A tryptophan on one of the helices of AseR, an HTH-type transcriptional repressor from Anaerohalosphaera lusitana, was the most distinctive residue at the site addressed by this 94-residue minibinder. All structures and binding outcomes here were predicted by computer, and none was measured.

Target sequence: MLRALGDEGRVRVVLALAEHGELCACQIVELVGLAGSTVSKHLSVLKNAGLVERRKKGRWIHYSFSCGEYGSIVMGYLKHWLDEDEQIVADREKMNEILREDPEIVCRRQKRN

Starting binder: GRRKRKKNYLAFKMFGEMAEDAKRESMKKKKLSKKQEKAFKKFEKEEKKQRKKFKYLSEKEQKKYLKKAQKKMLELLKGNPKLLKAFKILMKIV

This is the structural model for those sequences.
Amino acid sequence: MLRALGDEGRVRVVLALAEHGELCACQIVELVGLAGSTVSKHLSVLKNAGLVERRKKGRWIHYSFSCGEYGSIVMGYLKHWLDEDEQIVADREKMNEILREDPEIVCRRQKRN
Amino acid sequence: GRRKRKKNYLAFKMFGEMAEDAKRESMKKKKLSKKQEKAFKKFEKEEKKQRKKFKYLSEKEQKKYLKKAQKKMLELLKGNPKLLKAFKILMKIV
């Protein structure tokens, strides 16, 4: 079902943020495996929709899920339909692996390209 | 393509669920007018008809129905400002 959304990683991103509360931009890029510019565009749309907040923590950019009243309603529908989606399940497992590393290590690895 | 048709089917199901939730909320608050009740019934009748055939429609036909349904959803949800705001946000991200 989520793969039917095409290359839209936006729903994957917001579900991961809702699950973990806050993630660094690098962890999000690592999770979805899309170009950094594409992930940045998704986060901008989510921020403009009032679902995430951007924060610089030290030298790295973090995004936190904004659990307002409307965000909770939106996420209720998304979780109801996507909780057992195979990509979302895989994302949860992959994020658990990503979270075992210090975010700084993940970010430094990506910036070295 | 096949991926876009699955996305369209998700949207179709979510529209139906949100409309039902909006109707239920208005009934709990005793704020469901006769005009609103007619609009919900009309939408529900059309949704039931489409449920039997939606997944067999072409992508173009599915998009055409969803554009029409989205406009109807905006009208149906006017009586439930919280669900209206949530619907608009959902449409931005899916």

That tryptophan, Trp81, and the nearby Tyr77 faced the binder's first helix. The binder's fourth helix lay across the target's Glu69, Tyr70, Ile73 and Val74 and reached Leu46 and Leu51. Each mutant was made from the best design so far, initially the starting binder, and compared with it.

With isoleucine in place of Leu83, the binder ranked worse. Leucine had packed against the target's Tyr77, whereas isoleucine found no steady partner, and the binder's Ile89 lost the target's Leu51. Branching next to the backbone may have kept isoleucine from reaching the ring.

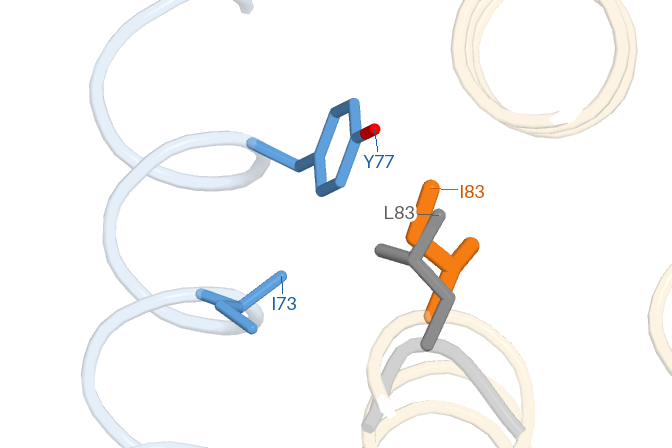
Isoleucine in place of Leu83 near the target's Ile73 and Tyr77, with the old side chain gray, the new one orange and target residues blue. Dashes in these pictures mark polar contacts in a single prediction; only those that persist from model to model count as bonds in the text.

Tryptophan in place of Leu83 left the ranking about level. The larger ring kept the target's Tyr77 and added Ile73, while contacts elsewhere were both gained and lost. The position seemed to have room for bulk without rewarding it, and leucine stayed.

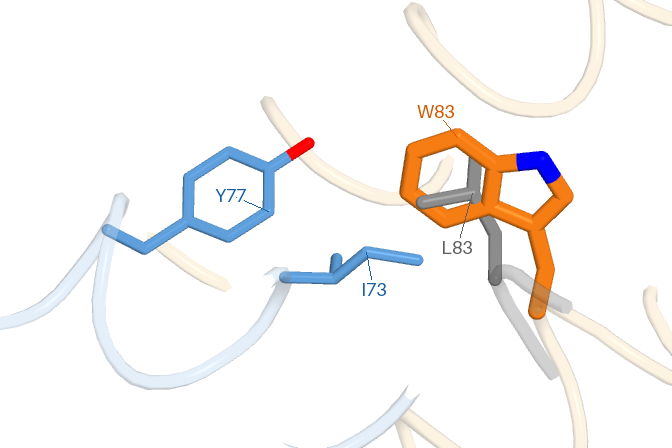
Tryptophan in place of Leu83, with the target's Ile73 and Tyr77.

Alanine in place of Asp21 was predicted to impair binding severely. Aspartate had hydrogen-bonded to the target's Tyr77 and packed against it, and the mutant could not be placed with confidence. A methyl group cannot accept a hydrogen bond, so the mutation probably removed an anchor.

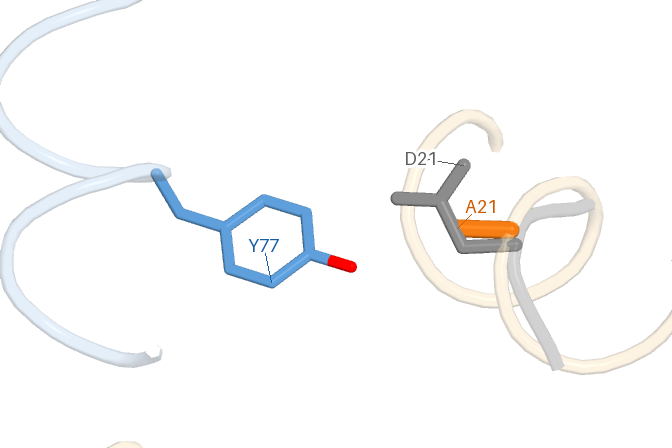
Alanine in place of Asp21, overlaid on the earlier pose beside the target's Tyr77.

A mutant with tryptophan in place of Ile93 came out far behind in the prediction. Isoleucine had rested on the target's Leu46 and Leu51, with its backbone hydrogen-bonded to Arg10. Tryptophan touched the target's Val14 and Leu51 instead, and the binder shifted, suggesting that the ring was too large for the original niche.

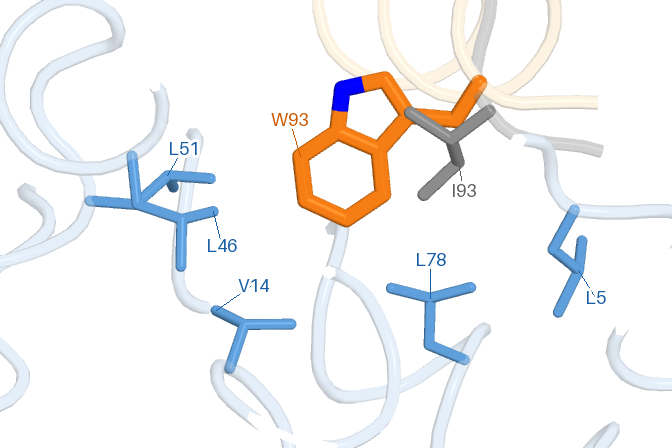
Tryptophan in place of Ile93, with the old binder overlaid on the new pose near the target's Leu5, Val14, Leu46, Leu51 and Leu78.

Leucine in place of Lys82 underperformed in silico. Lysine had packed on the target's Glu69 and Tyr70 and formed a salt bridge with Glu69. Leucine kept the packing and added Ile73, but gave up the charge pair, a likely cost. The binder's Arg3 also came close to the like-charged Arg3 of the target.

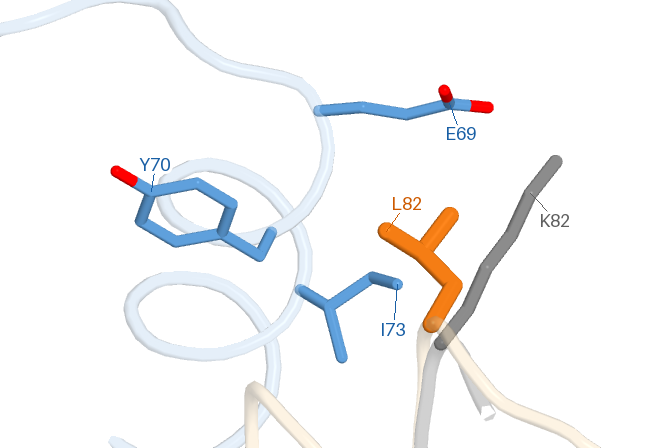
Leucine in place of Lys82, with the target's Glu69, Tyr70 and Ile73.

Glutamate in place of Asp21 ranked far worse. It kept the charge but made no lasting target contact. The binder moved, losing both the hydrogen bond from its Glu17 to Trp81 and the packing of its Leu83 on Tyr77. Together with the alanine result, this suggested that pairing with Tyr77 required aspartate's short reach as well as its carboxylate.

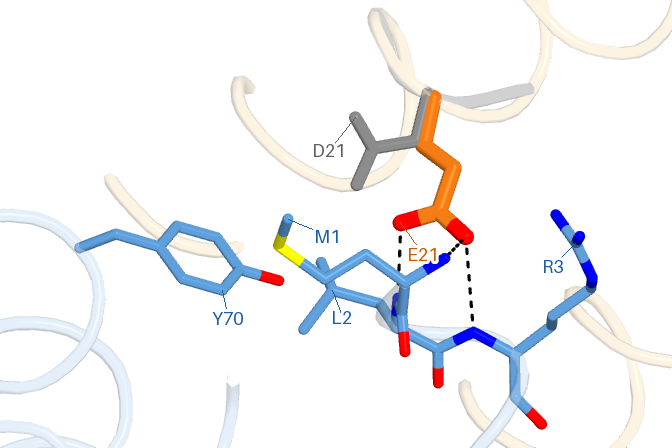
Glutamate in place of Asp21, with the old binder overlaid on the new pose and the target's Met1, Leu2, Arg3 and Tyr70 drawn.

The prediction put leucine in place of Glu17 behind the starting binder. Glutamate had packed on the target's Trp81 and hydrogen-bonded to it, while leucine only grazed Tyr77, His80 and Trp81. Though hydrophobic, a tryptophan ring carries an NH donor, which a leucine side chain cannot satisfy.

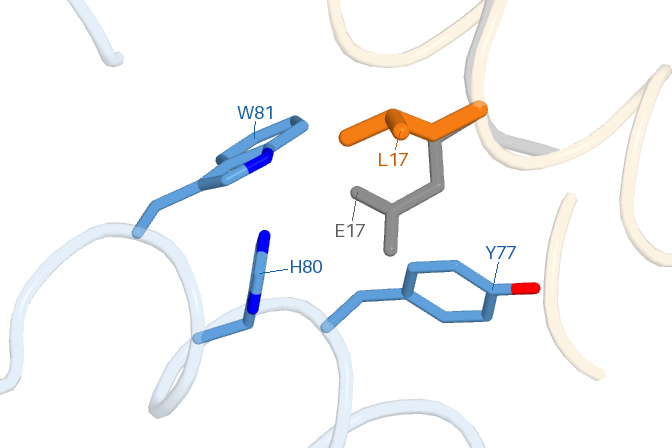
Leucine in place of Glu17, with the target's Tyr77, His80 and Trp81.

With valine in place of Glu17, the binder underperformed by a wide margin in silico, and no reliable pose emerged. Valine likewise could not hydrogen-bond to Trp81. Its shorter reach and weaker preference for helices may explain why it fared worse than leucine.

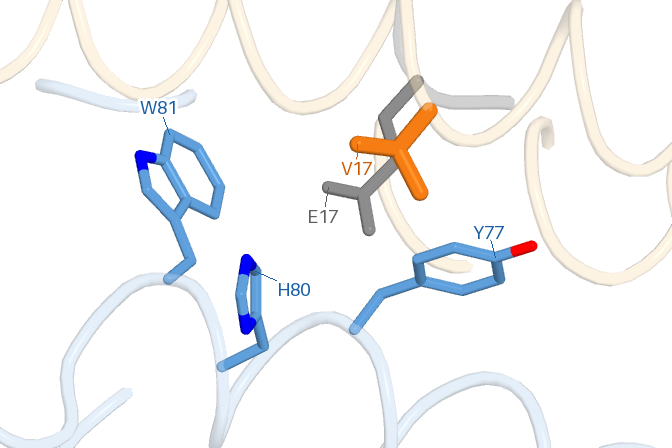
Valine in place of Glu17, with the target's Tyr77, His80 and Trp81.

Alanine in place of Ile93 also ranked far worse, leaving the binder's position uncertain. Alanine was presumably too small to cover the target's Leu46 and Leu51 as isoleucine had. Since tryptophan had also fallen far behind, the niche appeared to suit a medium-sized side chain.

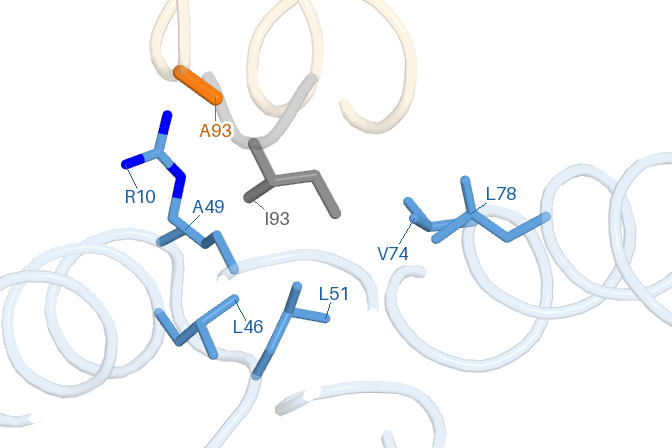
Alanine in place of Ile93, overlaid on the earlier pose among the target's Arg10, Leu46, Ala49, Leu51, Val74 and Leu78.

Leucine in place of Met18 was predicted to impair binding sharply. Methionine had lain against the target's Tyr77, and the mutant yielded no trustworthy arrangement. A flexible, unbranched chain may have fitted the ring better, although that contact alone hardly explained so large a loss.

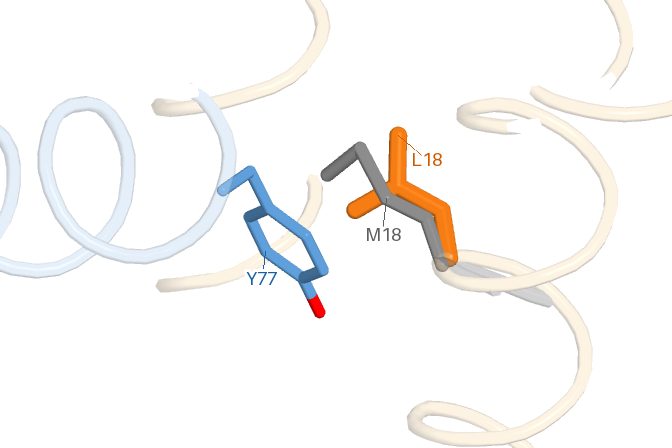
Leucine in place of Met18, overlaid on the earlier pose beside the target's Tyr77.

Methionine in place of Lys82 came out far behind in the prediction. Like leucine there, it packed on the target's Glu69, Tyr70 and Ile73 without a salt bridge. Both results pointed to the value of the positive charge, but the contacts did not show why methionine cost more.

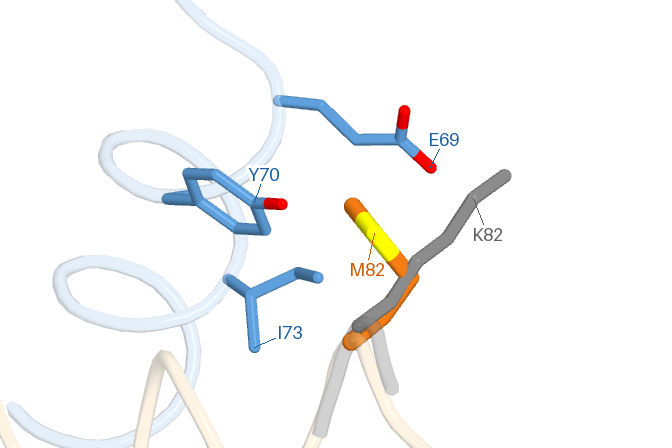
Methionine in place of Lys82, with the target's Glu69, Tyr70 and Ile73.

Isoleucine in place of Met14 outperformed the starting binder in silico and was carried forward in the new best design so far. Methionine had packed only on the target's Trp81, whereas isoleucine met both Tyr77 and Trp81. The binder's Lys6 gained a salt bridge to Asp85 and its Glu17 a hydrogen bond to His80, though its Leu10 lost Met1. The compact branched chain may have seated the helix more snugly against the two rings.

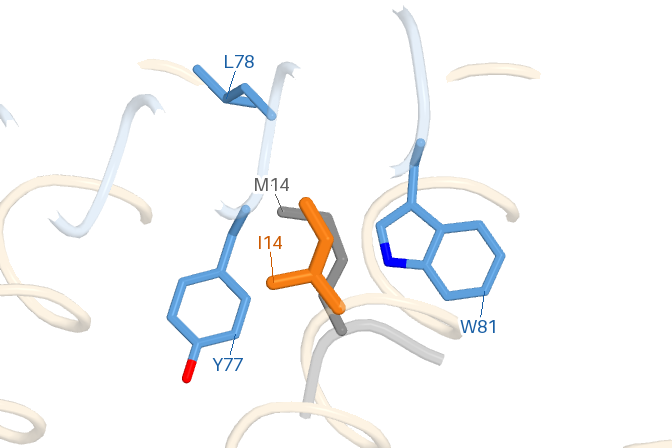
Isoleucine in place of Met14, with the target's Tyr77, Leu78 and Trp81.

Serine in place of Ile93 ranked far worse than that design. Small and polar, it held no stable contact where isoleucine had covered the target's Leu46 and Leu51. The binder shifted, its Ile14 left Trp81, and its Glu17 lost the hydrogen bonds to His80 and Trp81. Packing by the fourth helix thus seemed to help hold the first in position.

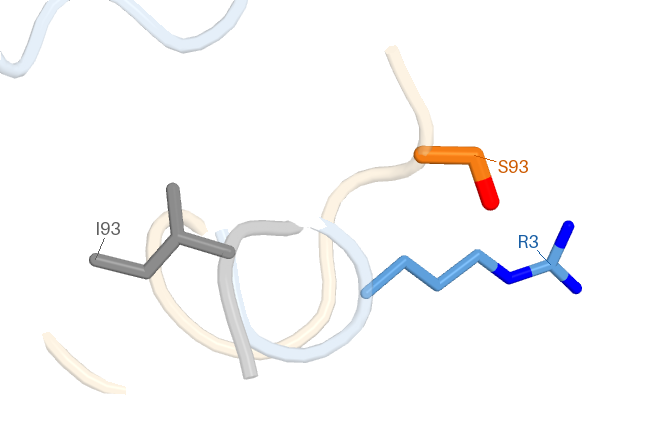
Serine in place of Ile93, with the old binder overlaid on the new pose and the target's Arg3 drawn.

Methionine in place of Lys7 was predicted to improve binding, and this mutant, which retained Ile14, became the best design so far. In the preceding design, lysine had touched the target's Gly6 and Asp7 and formed a salt bridge with Asp7. Methionine packed along Asp7, Glu8 and Val11. Nonpolar contact with the valine plausibly outweighed the lost charge pair.

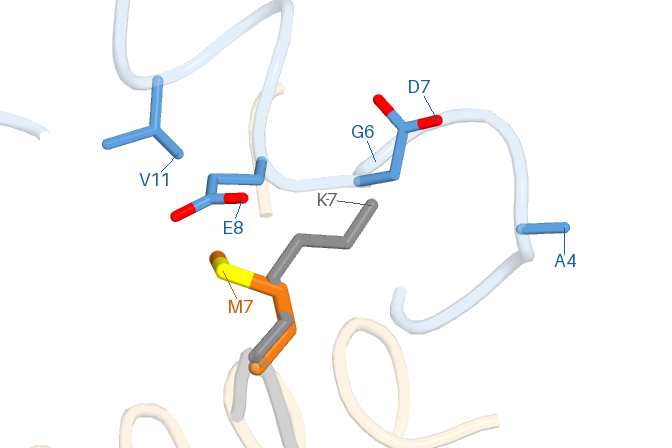
Methionine in place of Lys7, with the target's Ala4, Gly6, Asp7, Glu8 and Val11.

Methionine in place of the binder's Arg3 made no appreciable difference to the ranking. A salt bridge with the target's Glu8 gave way to packing on the same residue. The two interactions appeared roughly interchangeable here, and arginine was kept.

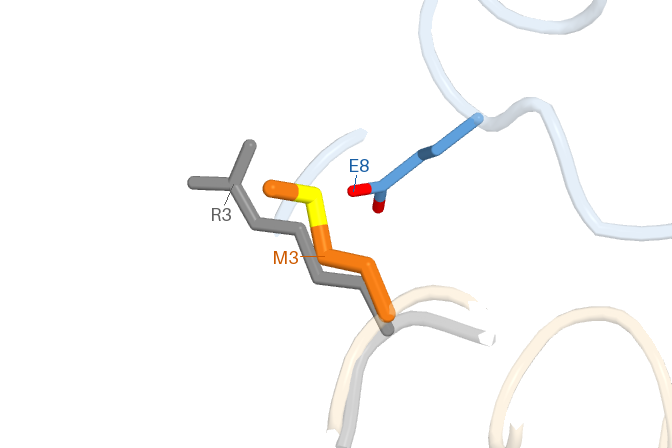
Methionine in place of the binder's Arg3, with the target's Glu8.

With phenylalanine in place of Glu17, the binder ranked worse. In the best design so far, glutamate had packed on the target's Tyr77 and hydrogen-bonded to His80 and Trp81. Phenylalanine lay against Tyr77 and His80 but made neither bond, and the binder's Ile14 lost Leu78. As with leucine and valine, a nonpolar group seemed a poor substitute for the carboxylate.

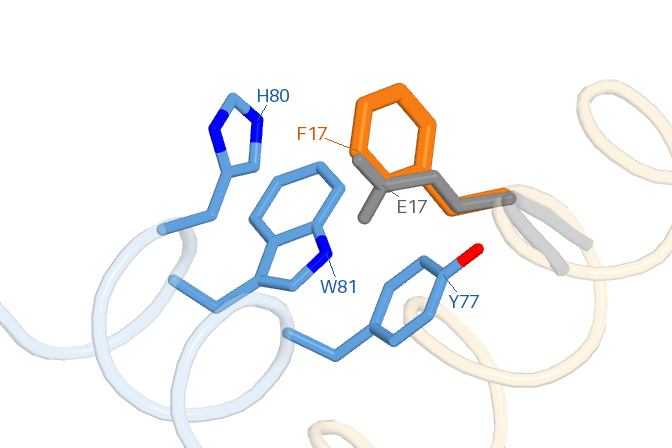
Phenylalanine in place of Glu17, with the target's Tyr77, His80 and Trp81.

The best design overall carried two mutations, isoleucine in place of Met14 and methionine in place of Lys7. It ranked far better than the starting binder, and its interface was predicted with confidence.

Final binder: GRRKRKMNYLAFKIFGEMAEDAKRESMKKKKLSKKQEKAFKKFEKEEKKQRKKFKYLSEKEQKKYLKKAQKKMLELLKGNPKLLKAFKILMKIV

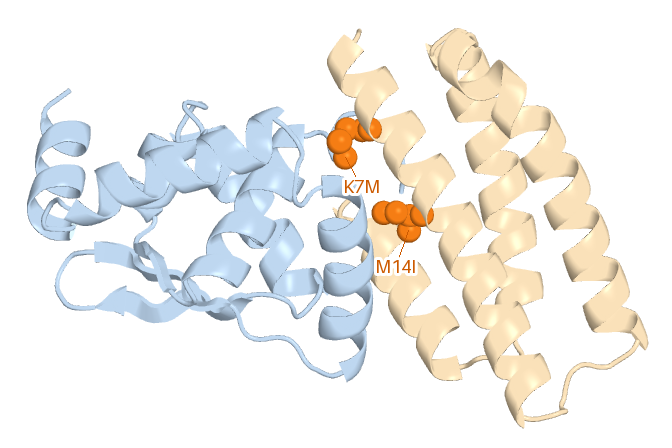
The final complex, with the target pale blue, the binder pale orange and the side chains that differ from the start shown as orange spheres.

Around the target's Tyr77 and Trp81, the predictions favored nonpolar packing combined with precisely placed acids. On the binder, this meant isoleucine at 14 against both rings, methionine at 18 and leucine at 83 on Tyr77, aspartate at 21 hydrogen-bonded to Tyr77, and glutamate at 17 bonded to His80 and Trp81. Elsewhere they favored a medium-sized hydrophobic residue at 93 by the target's Leu51, lysine at 82 opposite Glu69, and methionine at 7 reaching Val11. Tryptophan at 83 and methionine at 3 were tolerated without gain.

The changes to avoid, by the same predictions, were nonpolar residues at 17 or 82, a shorter or longer side chain at 21, and a very small, polar or bulky one at 93. Even conservative swaps, such as leucine at 18 or isoleucine at 83, were predicted to weaken binding, so shape appeared to matter as much as chemical class.